# Mutating a nanobody against RNA 3'-terminal phosphate cyclase

The target was RNA 3'-terminal phosphate cyclase from Acinetobacter baumannii, possibly just one domain of it.

Target sequence: KRSFIKKWNLHKIIYRLEMRKSAEQIADHLAKDVNLYLSSQAVVDEYLADQLLLPLALGQGGEFTAQCISEHTRTQAAMIEKFIDCEIEFIELNPHHFHVKVKV

Starting nanobody: QVQLQESGGGLVQAGGSLRLSCAASGRTDDTPAMGWFRQAPGTEREFVAAIIWSSGFTYYADSVKGRFTISIDKAKNTVYLQMNSLKPEDTAVYYCAAIVRESYYSTYEYWGQGTQVTVSS

A model of the two together, with the target as the first chain:
Amino acid sequence: KRSFIKKWNLHKIIYRLEMRKSAEQIADHLAKDVNLYLSSQAVVDEYLADQLLLPLALGQGGEFTAQCISEHTRTQAAMIEKFIDCEIEFIELNPHHFHVKVKV
Amino acid sequence: QVQLQESGGGLVQAGGSLRLSCAASGRTDDTPAMGWFRQAPGTEREFVAAIIWSSGFTYYADSVKGRFTISIDKAKNTVYLQMNSLKPEDTAVYYCAAIVRESYYSTYEYWGQGTQVTVSS
Repeated sequence: KRSFIKKWNLHKIIYRLEMRKSAEQIADHLAKDVNLYLSSQAVVDEYLADQLLLPLALGQGGEFTAQCISEHTRTQAAMIEKFIDCEIEFIELNPHHFHVKVKV
Repeated sequence: QVQLQESGGGLVQAGGSLRLSCAASGRTDDTPAMGWFRQAPGTEREFVAAIIWSSGFTYYADSVKGRFTISIDKAKNTVYLQMNSLKPEDTAVYYCAAIVRESYYSTYEYWGQGTQVTVSS
């Protein structure tokens, strides 16, 4: 049983390997999948949480809930806030649900 | 500054329903989430449910999924816990709790006094 992080990383590799498709088509597909996943109130693992911070900060922000917030993710959030005008908040709902809000 | 007042607890037979209310006076935008916890004698307090105030997103402990529903009334600054299909193991003191926004990391800061729920078999 593989984590969402491993699946997410493989998805990024497949995206690169499908360069024959237009970049717009691939980006639209990925954005739709991510938006559908997050809007379903899915709880992401700690690795996907780490991968979502920068895209949300560079985009229009957003929010999601994670199973765990690692020290790497907390450090990355602090680094992102130094270089990008945004606020990243972590809200512990219980030991297995941490709500993350990226406000741009 | 946030004061939490629970109500609605009581005695109910197994299979029955109860609705708990939590009035959150003094709640502001600095209170991004609220939740319900419960504690039976001799056990640790356990998470039951939480709701994100702005989005309405909800989260539940596995033991209550499908039976309990958390909701809010933003106009009344009130959080509810609808408890259906109650079981004797749901017997506990139920606490309302509010998260207050801290710098980068927030968790439950304010707690109510608790309301007793007793489910008889």

The nanobody, numbered sequentially rather than by an antibody scheme, sat against a set of target strands. Its CDR3 ran along the target's Glu89 to Leu93, hydrogen bonding to the backbone. CDR2 reached across Leu93 toward the target's Gln41 loop, while CDR1 touched Ile91.

All structures and binding effects here are a model's predictions, not measurements. Each mutant was built on the best design so far, called the template.

## I52V and Y104T

With I52V and Y104T in place, the binder was predicted to match the template. In CDR2, the shorter Val52 kept the target's His99 but lost its Leu93. In CDR3, Thr104 preserved the backbone hydrogen bond to target Phe90 and added packing there, while neighboring Tyr105 stopped packing on target Glu92.

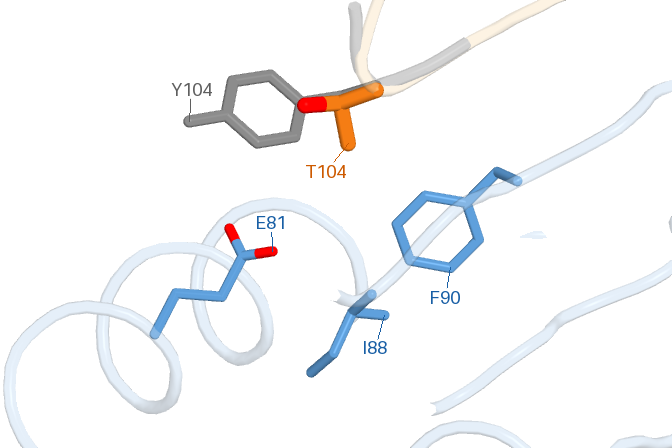
Y104T near target Glu81, Ile88 and Phe90, with the old side chain gray, the new one orange and target residues blue. Each close-up shows one of several predicted models, with close polar atoms joined by dashes; the description keeps to bonds found in a majority of the models.

## I52R

The prediction placed I52R level with the template. Arginine kept isoleucine's packing on the target's Leu93 and His99, adding a hydrogen bond to His99 and a salt bridge to Glu63. The binder's Ala50 lost touch with target Leu93, and the new polar contacts brought no net gain.

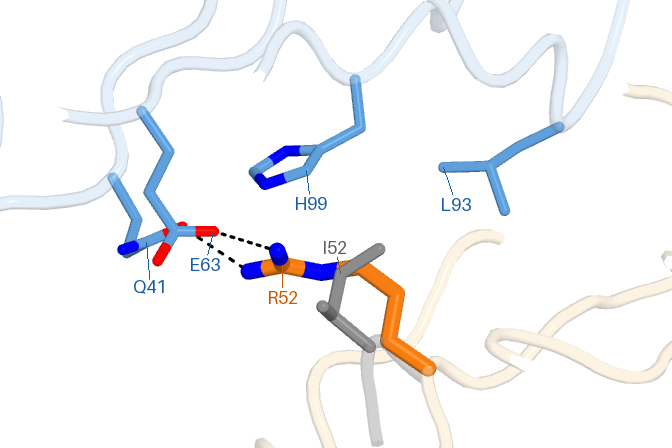
I52R with target Gln41, Glu63, Leu93 and His99.

## I52Q and I99R

On this prediction, I52Q with I99R would make binding much weaker. The isoleucines had covered the target's Leu93 and His99 (from CDR2) and Ile91 (from CDR3), and the mutant could not be placed reliably. Polar groups may suit this largely greasy surface poorly, but since position 52 had accepted arginine, I99R was the likelier, though unproven, cause.

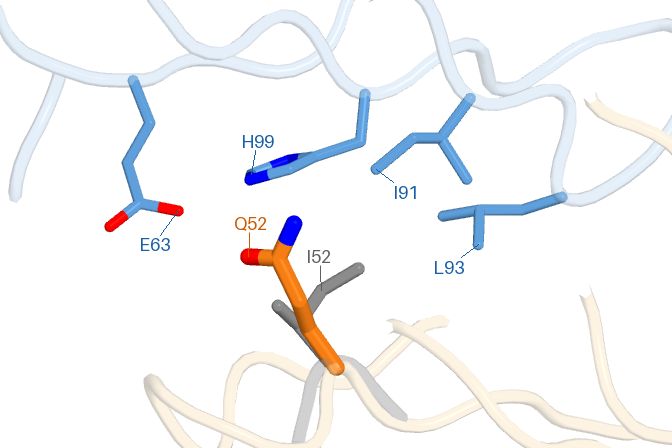
I52Q laid onto the template's pose, near target Glu63, Ile91, Leu93 and His99.

## R101Y

The R101Y mutation was computed to be neutral for binding. This CDR3 position gave up its salt bridge to the target's Glu89, but the tyrosine packed on both Glu89 and Ile91. The binder's Phe57 also reached target Ser39, so added packing may have offset the lost charge pair.

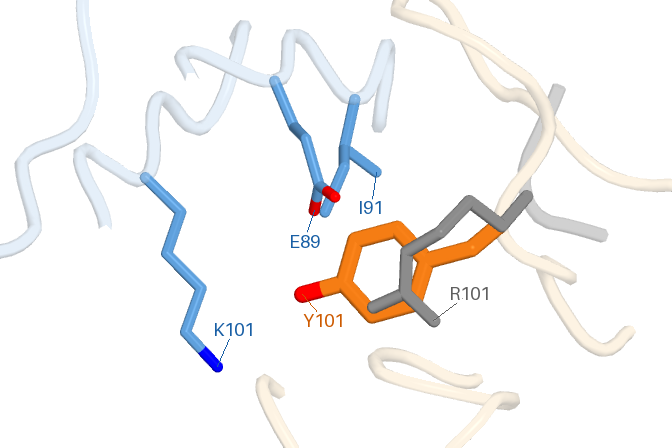
R101Y with target Glu89, Ile91 and Lys101.

## Y105F

With Y105F, the binder's grip was expected to hold. Removing the hydroxyl cost a hydrogen bond to the target's Glu92, but the ring still lay against Phe90, Glu92 and Phe98. The hydroxyl therefore seemed dispensable.

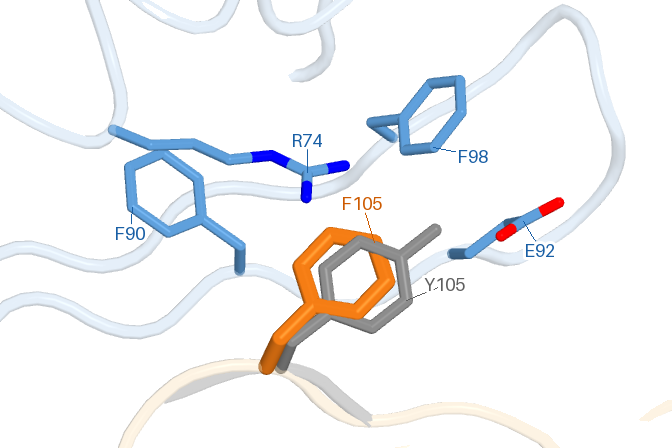
Y105F with target Arg74, Phe90, Glu92 and Phe98.

## S106D

Carrying S106D, the modelled binder underperformed the template. Ser106 in CDR3 had paired its backbone with the target's Phe90 and Glu92, whereas the mutant had no dependable pose. A negative charge was plausibly unwelcome beside a strand bearing Glu89 and Glu92.

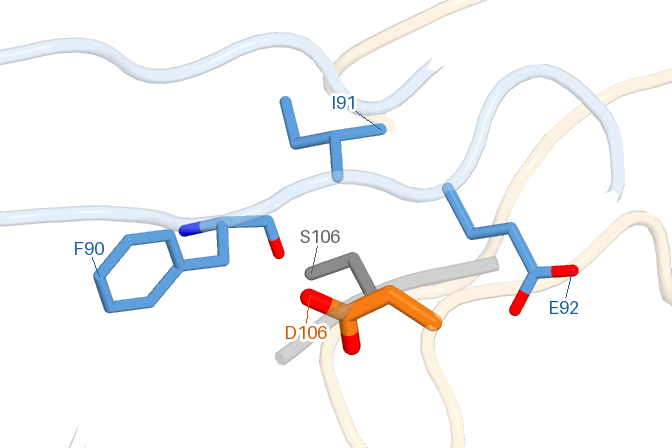
S106D with target Phe90, Ile91 and Glu92.

## Y108V

Y108V fell far below the template in predicted binding. The CDR3 tyrosine had packed on the target's Leu93 and hydrogen bonded to its backbone. The mutant's position was uncertain, but valine has neither the reach nor the hydroxyl, so it probably could not do the same job.

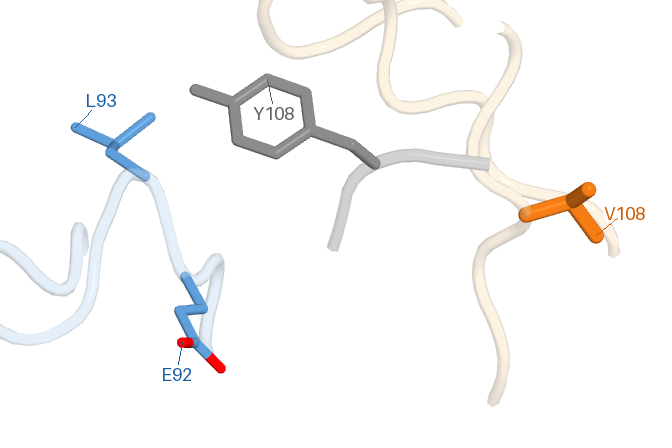
Y108V laid onto the template's pose, beside target Glu92 and Leu93.

## S106N

By the model's estimate, S106N would make little difference to binding. Like serine, asparagine bonded to the backbone of target Phe90 and Glu92, and it also reached Glu89. The binder's Phe57 and Tyr59 gained contact with target His99, while Tyr104 lost its backbone bond to Phe90 and Tyr105 let go of Glu92. Asparagine is about the size of aspartate, which pointed to charge as the trouble with S106D.

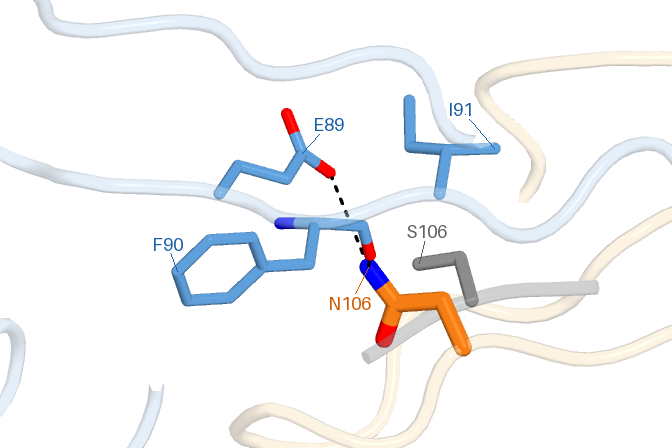
S106N with target Glu89, Phe90 and Ile91.

## T58R

T58R was predicted neither to help nor to hurt. This CDR2 residue held the target's Gln41 through its own backbone both before and after, which probably explains why the side chain mattered little.

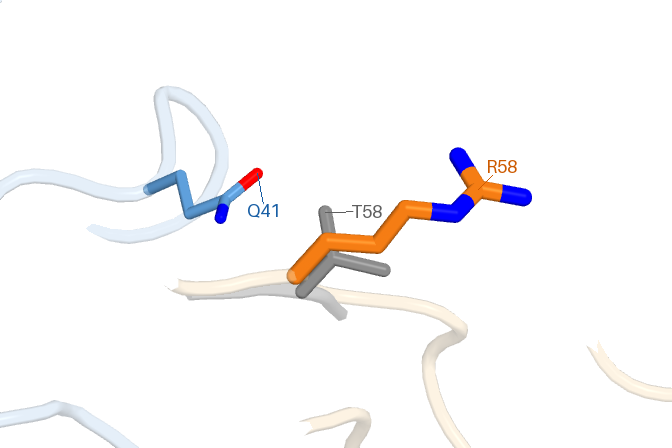
T58R beside target Gln41.

## P32E

With P32E present, the binder's hold was expected to tighten. Proline in CDR1 had only packed on the target's Ile91. Glutamate kept that contact and formed a salt bridge with target Lys101, apparently outweighing any repulsion from the nearby Glu89. This mutant became the template.

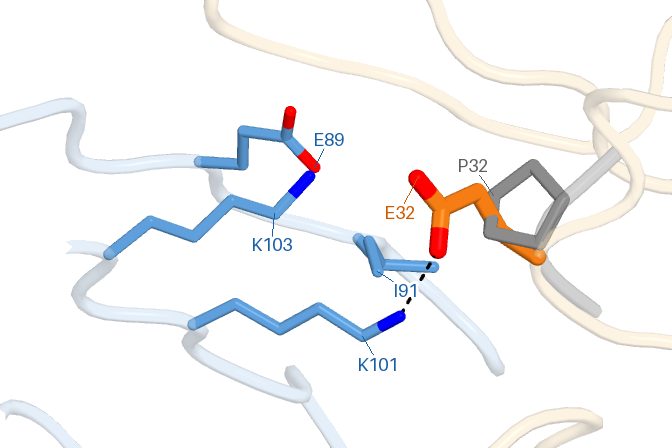
P32E with target Glu89, Ile91, Lys101 and Lys103.

## Y59H and Y104R

With Y59H and Y104R, the binder appeared in the model to equal the new template. His59 in CDR2 kept tyrosine's contacts with the target's Thr65, Leu93 and His97, but not Val43. Arg104 stayed on target Phe90, trading a bond to Arg74's backbone for packing on Ala78 and a salt bridge to Glu81. The binder's Tyr105 lost target Glu92, and the gains and losses seemed to cancel.

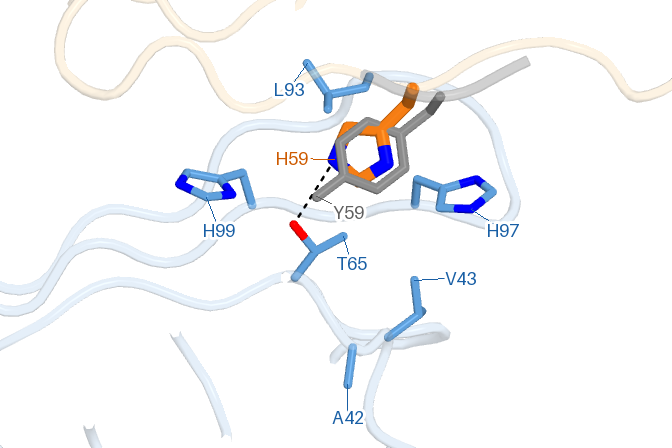
Y59H with target Val43, Thr65, Leu93 and His97.

## A50E and I52L

The calculation put A50E with I52L far below the template, with no trustworthy pose. Both original CDR2 residues had rested on the target's Leu93, and Ile52 on His99 too. Leucine is a conservative swap, so crowding a charged glutamate against Leu93 seemed the likelier problem, though neither mutation was tested alone.

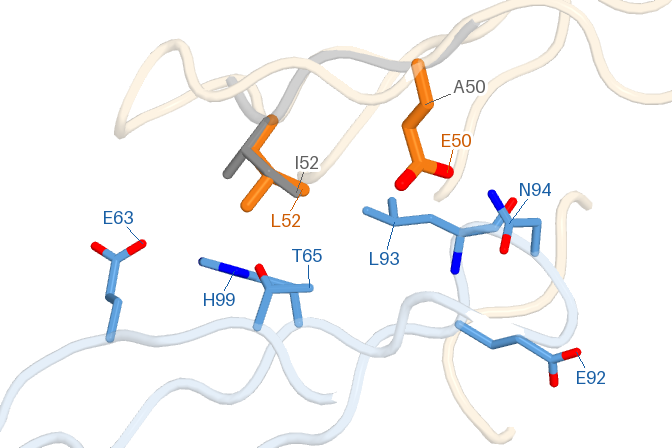
A50E and I52L laid onto the template's pose, near target Glu63, Thr65, Leu93 and His99.

## T31I

On this prediction, T31I would leave binding about the same. Neither side chain at this CDR1 position made lasting contact with the target. The binder's Arg101 lost its salt bridge to target Glu89, again at no evident cost.

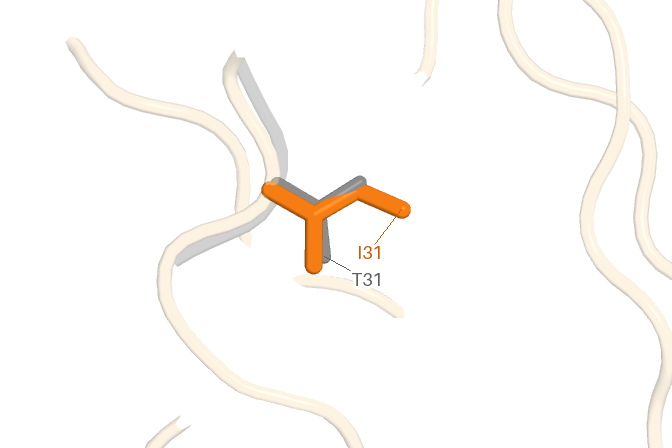
T31I, with no target residue close enough to be drawn.

## E32Y

The E32Y mutation came out neutral for predicted binding. Tyrosine gave up the salt bridge to target Lys101, but packed on Ile91, His99 and Lys101 and hydrogen bonded to His99. The binder's Tyr59 shifted from the target's Val43 and its Thr65 hydrogen bond toward His99. Since glutamate and tyrosine both reached Lys101 and proline did not, reach may have mattered more than charge. The template kept Glu32.

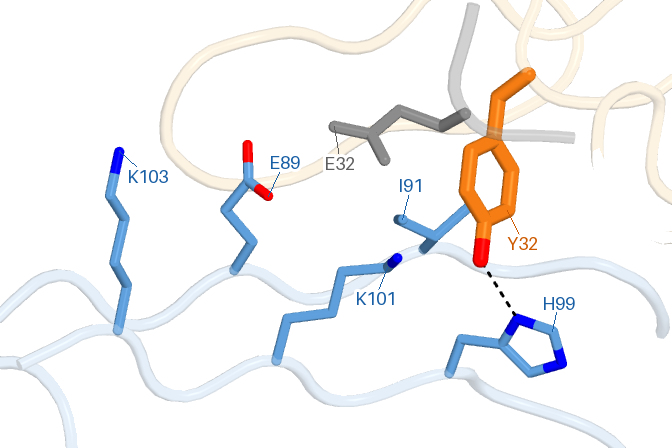
E32Y with target Glu89, Ile91, His99 and Lys101.

## Y59S and Y104S

Given Y59S and Y104S together, the binder's grip was predicted to tighten. Ser59 left the target's Val43, Thr65 and Leu93, stayed against His97, and hydrogen bonded to Asn94 and His97. The binder's Phe57 took over the vacated surface, suggesting that the smaller neighbor let it settle in. Ser104 kept only the backbone bond to target Phe90. Neither mutation could be credited alone, and both were carried forward.

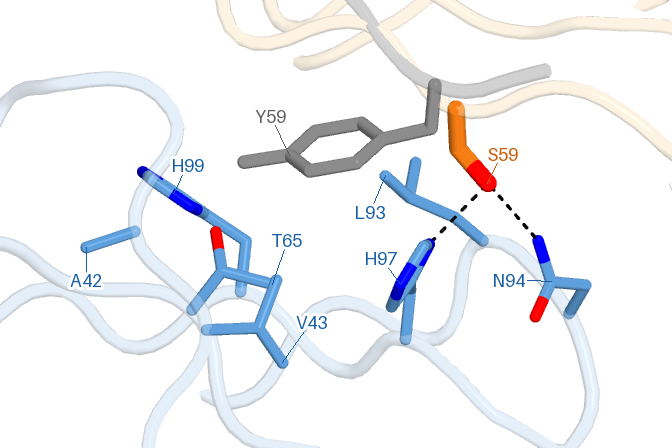
Y59S with target Val43, Thr65, Leu93, Asn94 and His97.

## S54Y

With S54Y in place, the binder was computed to underperform the template badly. Like serine, the CDR2 tyrosine hydrogen bonded to the target's Glu63, and it added packing on Lys101, while the binder's Phe57 lost target His97. The ring may have nudged the loop, but these contacts did not explain so large a drop.

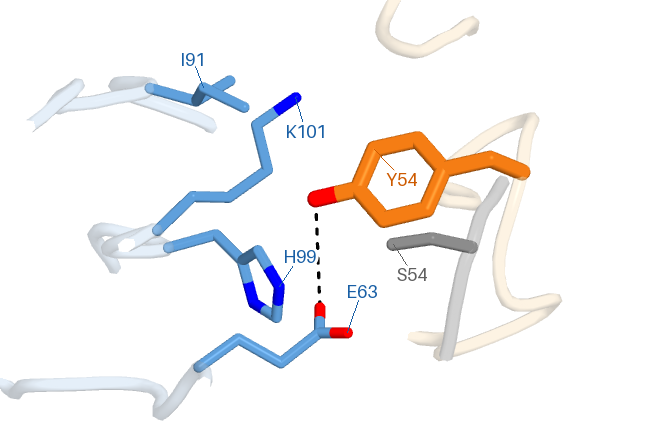
S54Y with target Glu63, Ile91, His99 and Lys101.

## The final design

The best design carried P32E, Y59S and Y104S. Its predicted binding was far better than the starting nanobody's, with moderate confidence in the interface.

Final sequence: QVQLQESGGGLVQAGGSLRLSCAASGRTDDTEAMGWFRQAPGTEREFVAAIIWSSGFTSYADSVKGRFTISIDKAKNTVYLQMNSLKPEDTAVYYCAAIVRESSYSTYEYWGQGTQVTVSS

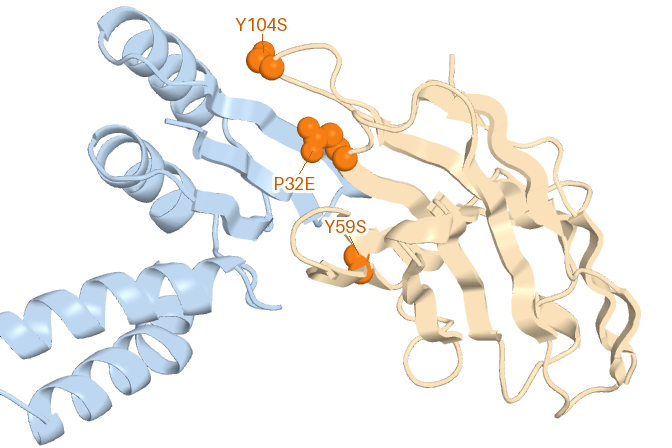
The final complex, with the target pale blue, the binder pale orange and side chains that differ from the start as orange spheres.

## What this target wants

The predictions favored a CDR3 whose backbone followed the target's Phe90 to Glu92, with a neutral polar residue at binder position 106 and tyrosine at 108 against target Leu93. Every template also kept a ring at 105, plus Ala50 and Ile99 on the target's Leu93 and Ile91.

They also favored glutamate or tyrosine at binder position 32, reaching target Lys101, and serines at 59 and 104 as a pair, with Phe57 covering target Val43, Thr65 and Leu93. Binder positions 31, 52, 58, 101 and 104 allowed some variety, and extra salt bridges did not reliably help.

The models argued against aspartate at binder position 106, valine at 108 and tyrosine in place of the small Ser54. Less certainly, they disfavored charged residues at 50 and 99, where the binder met the target's hydrophobic side chains.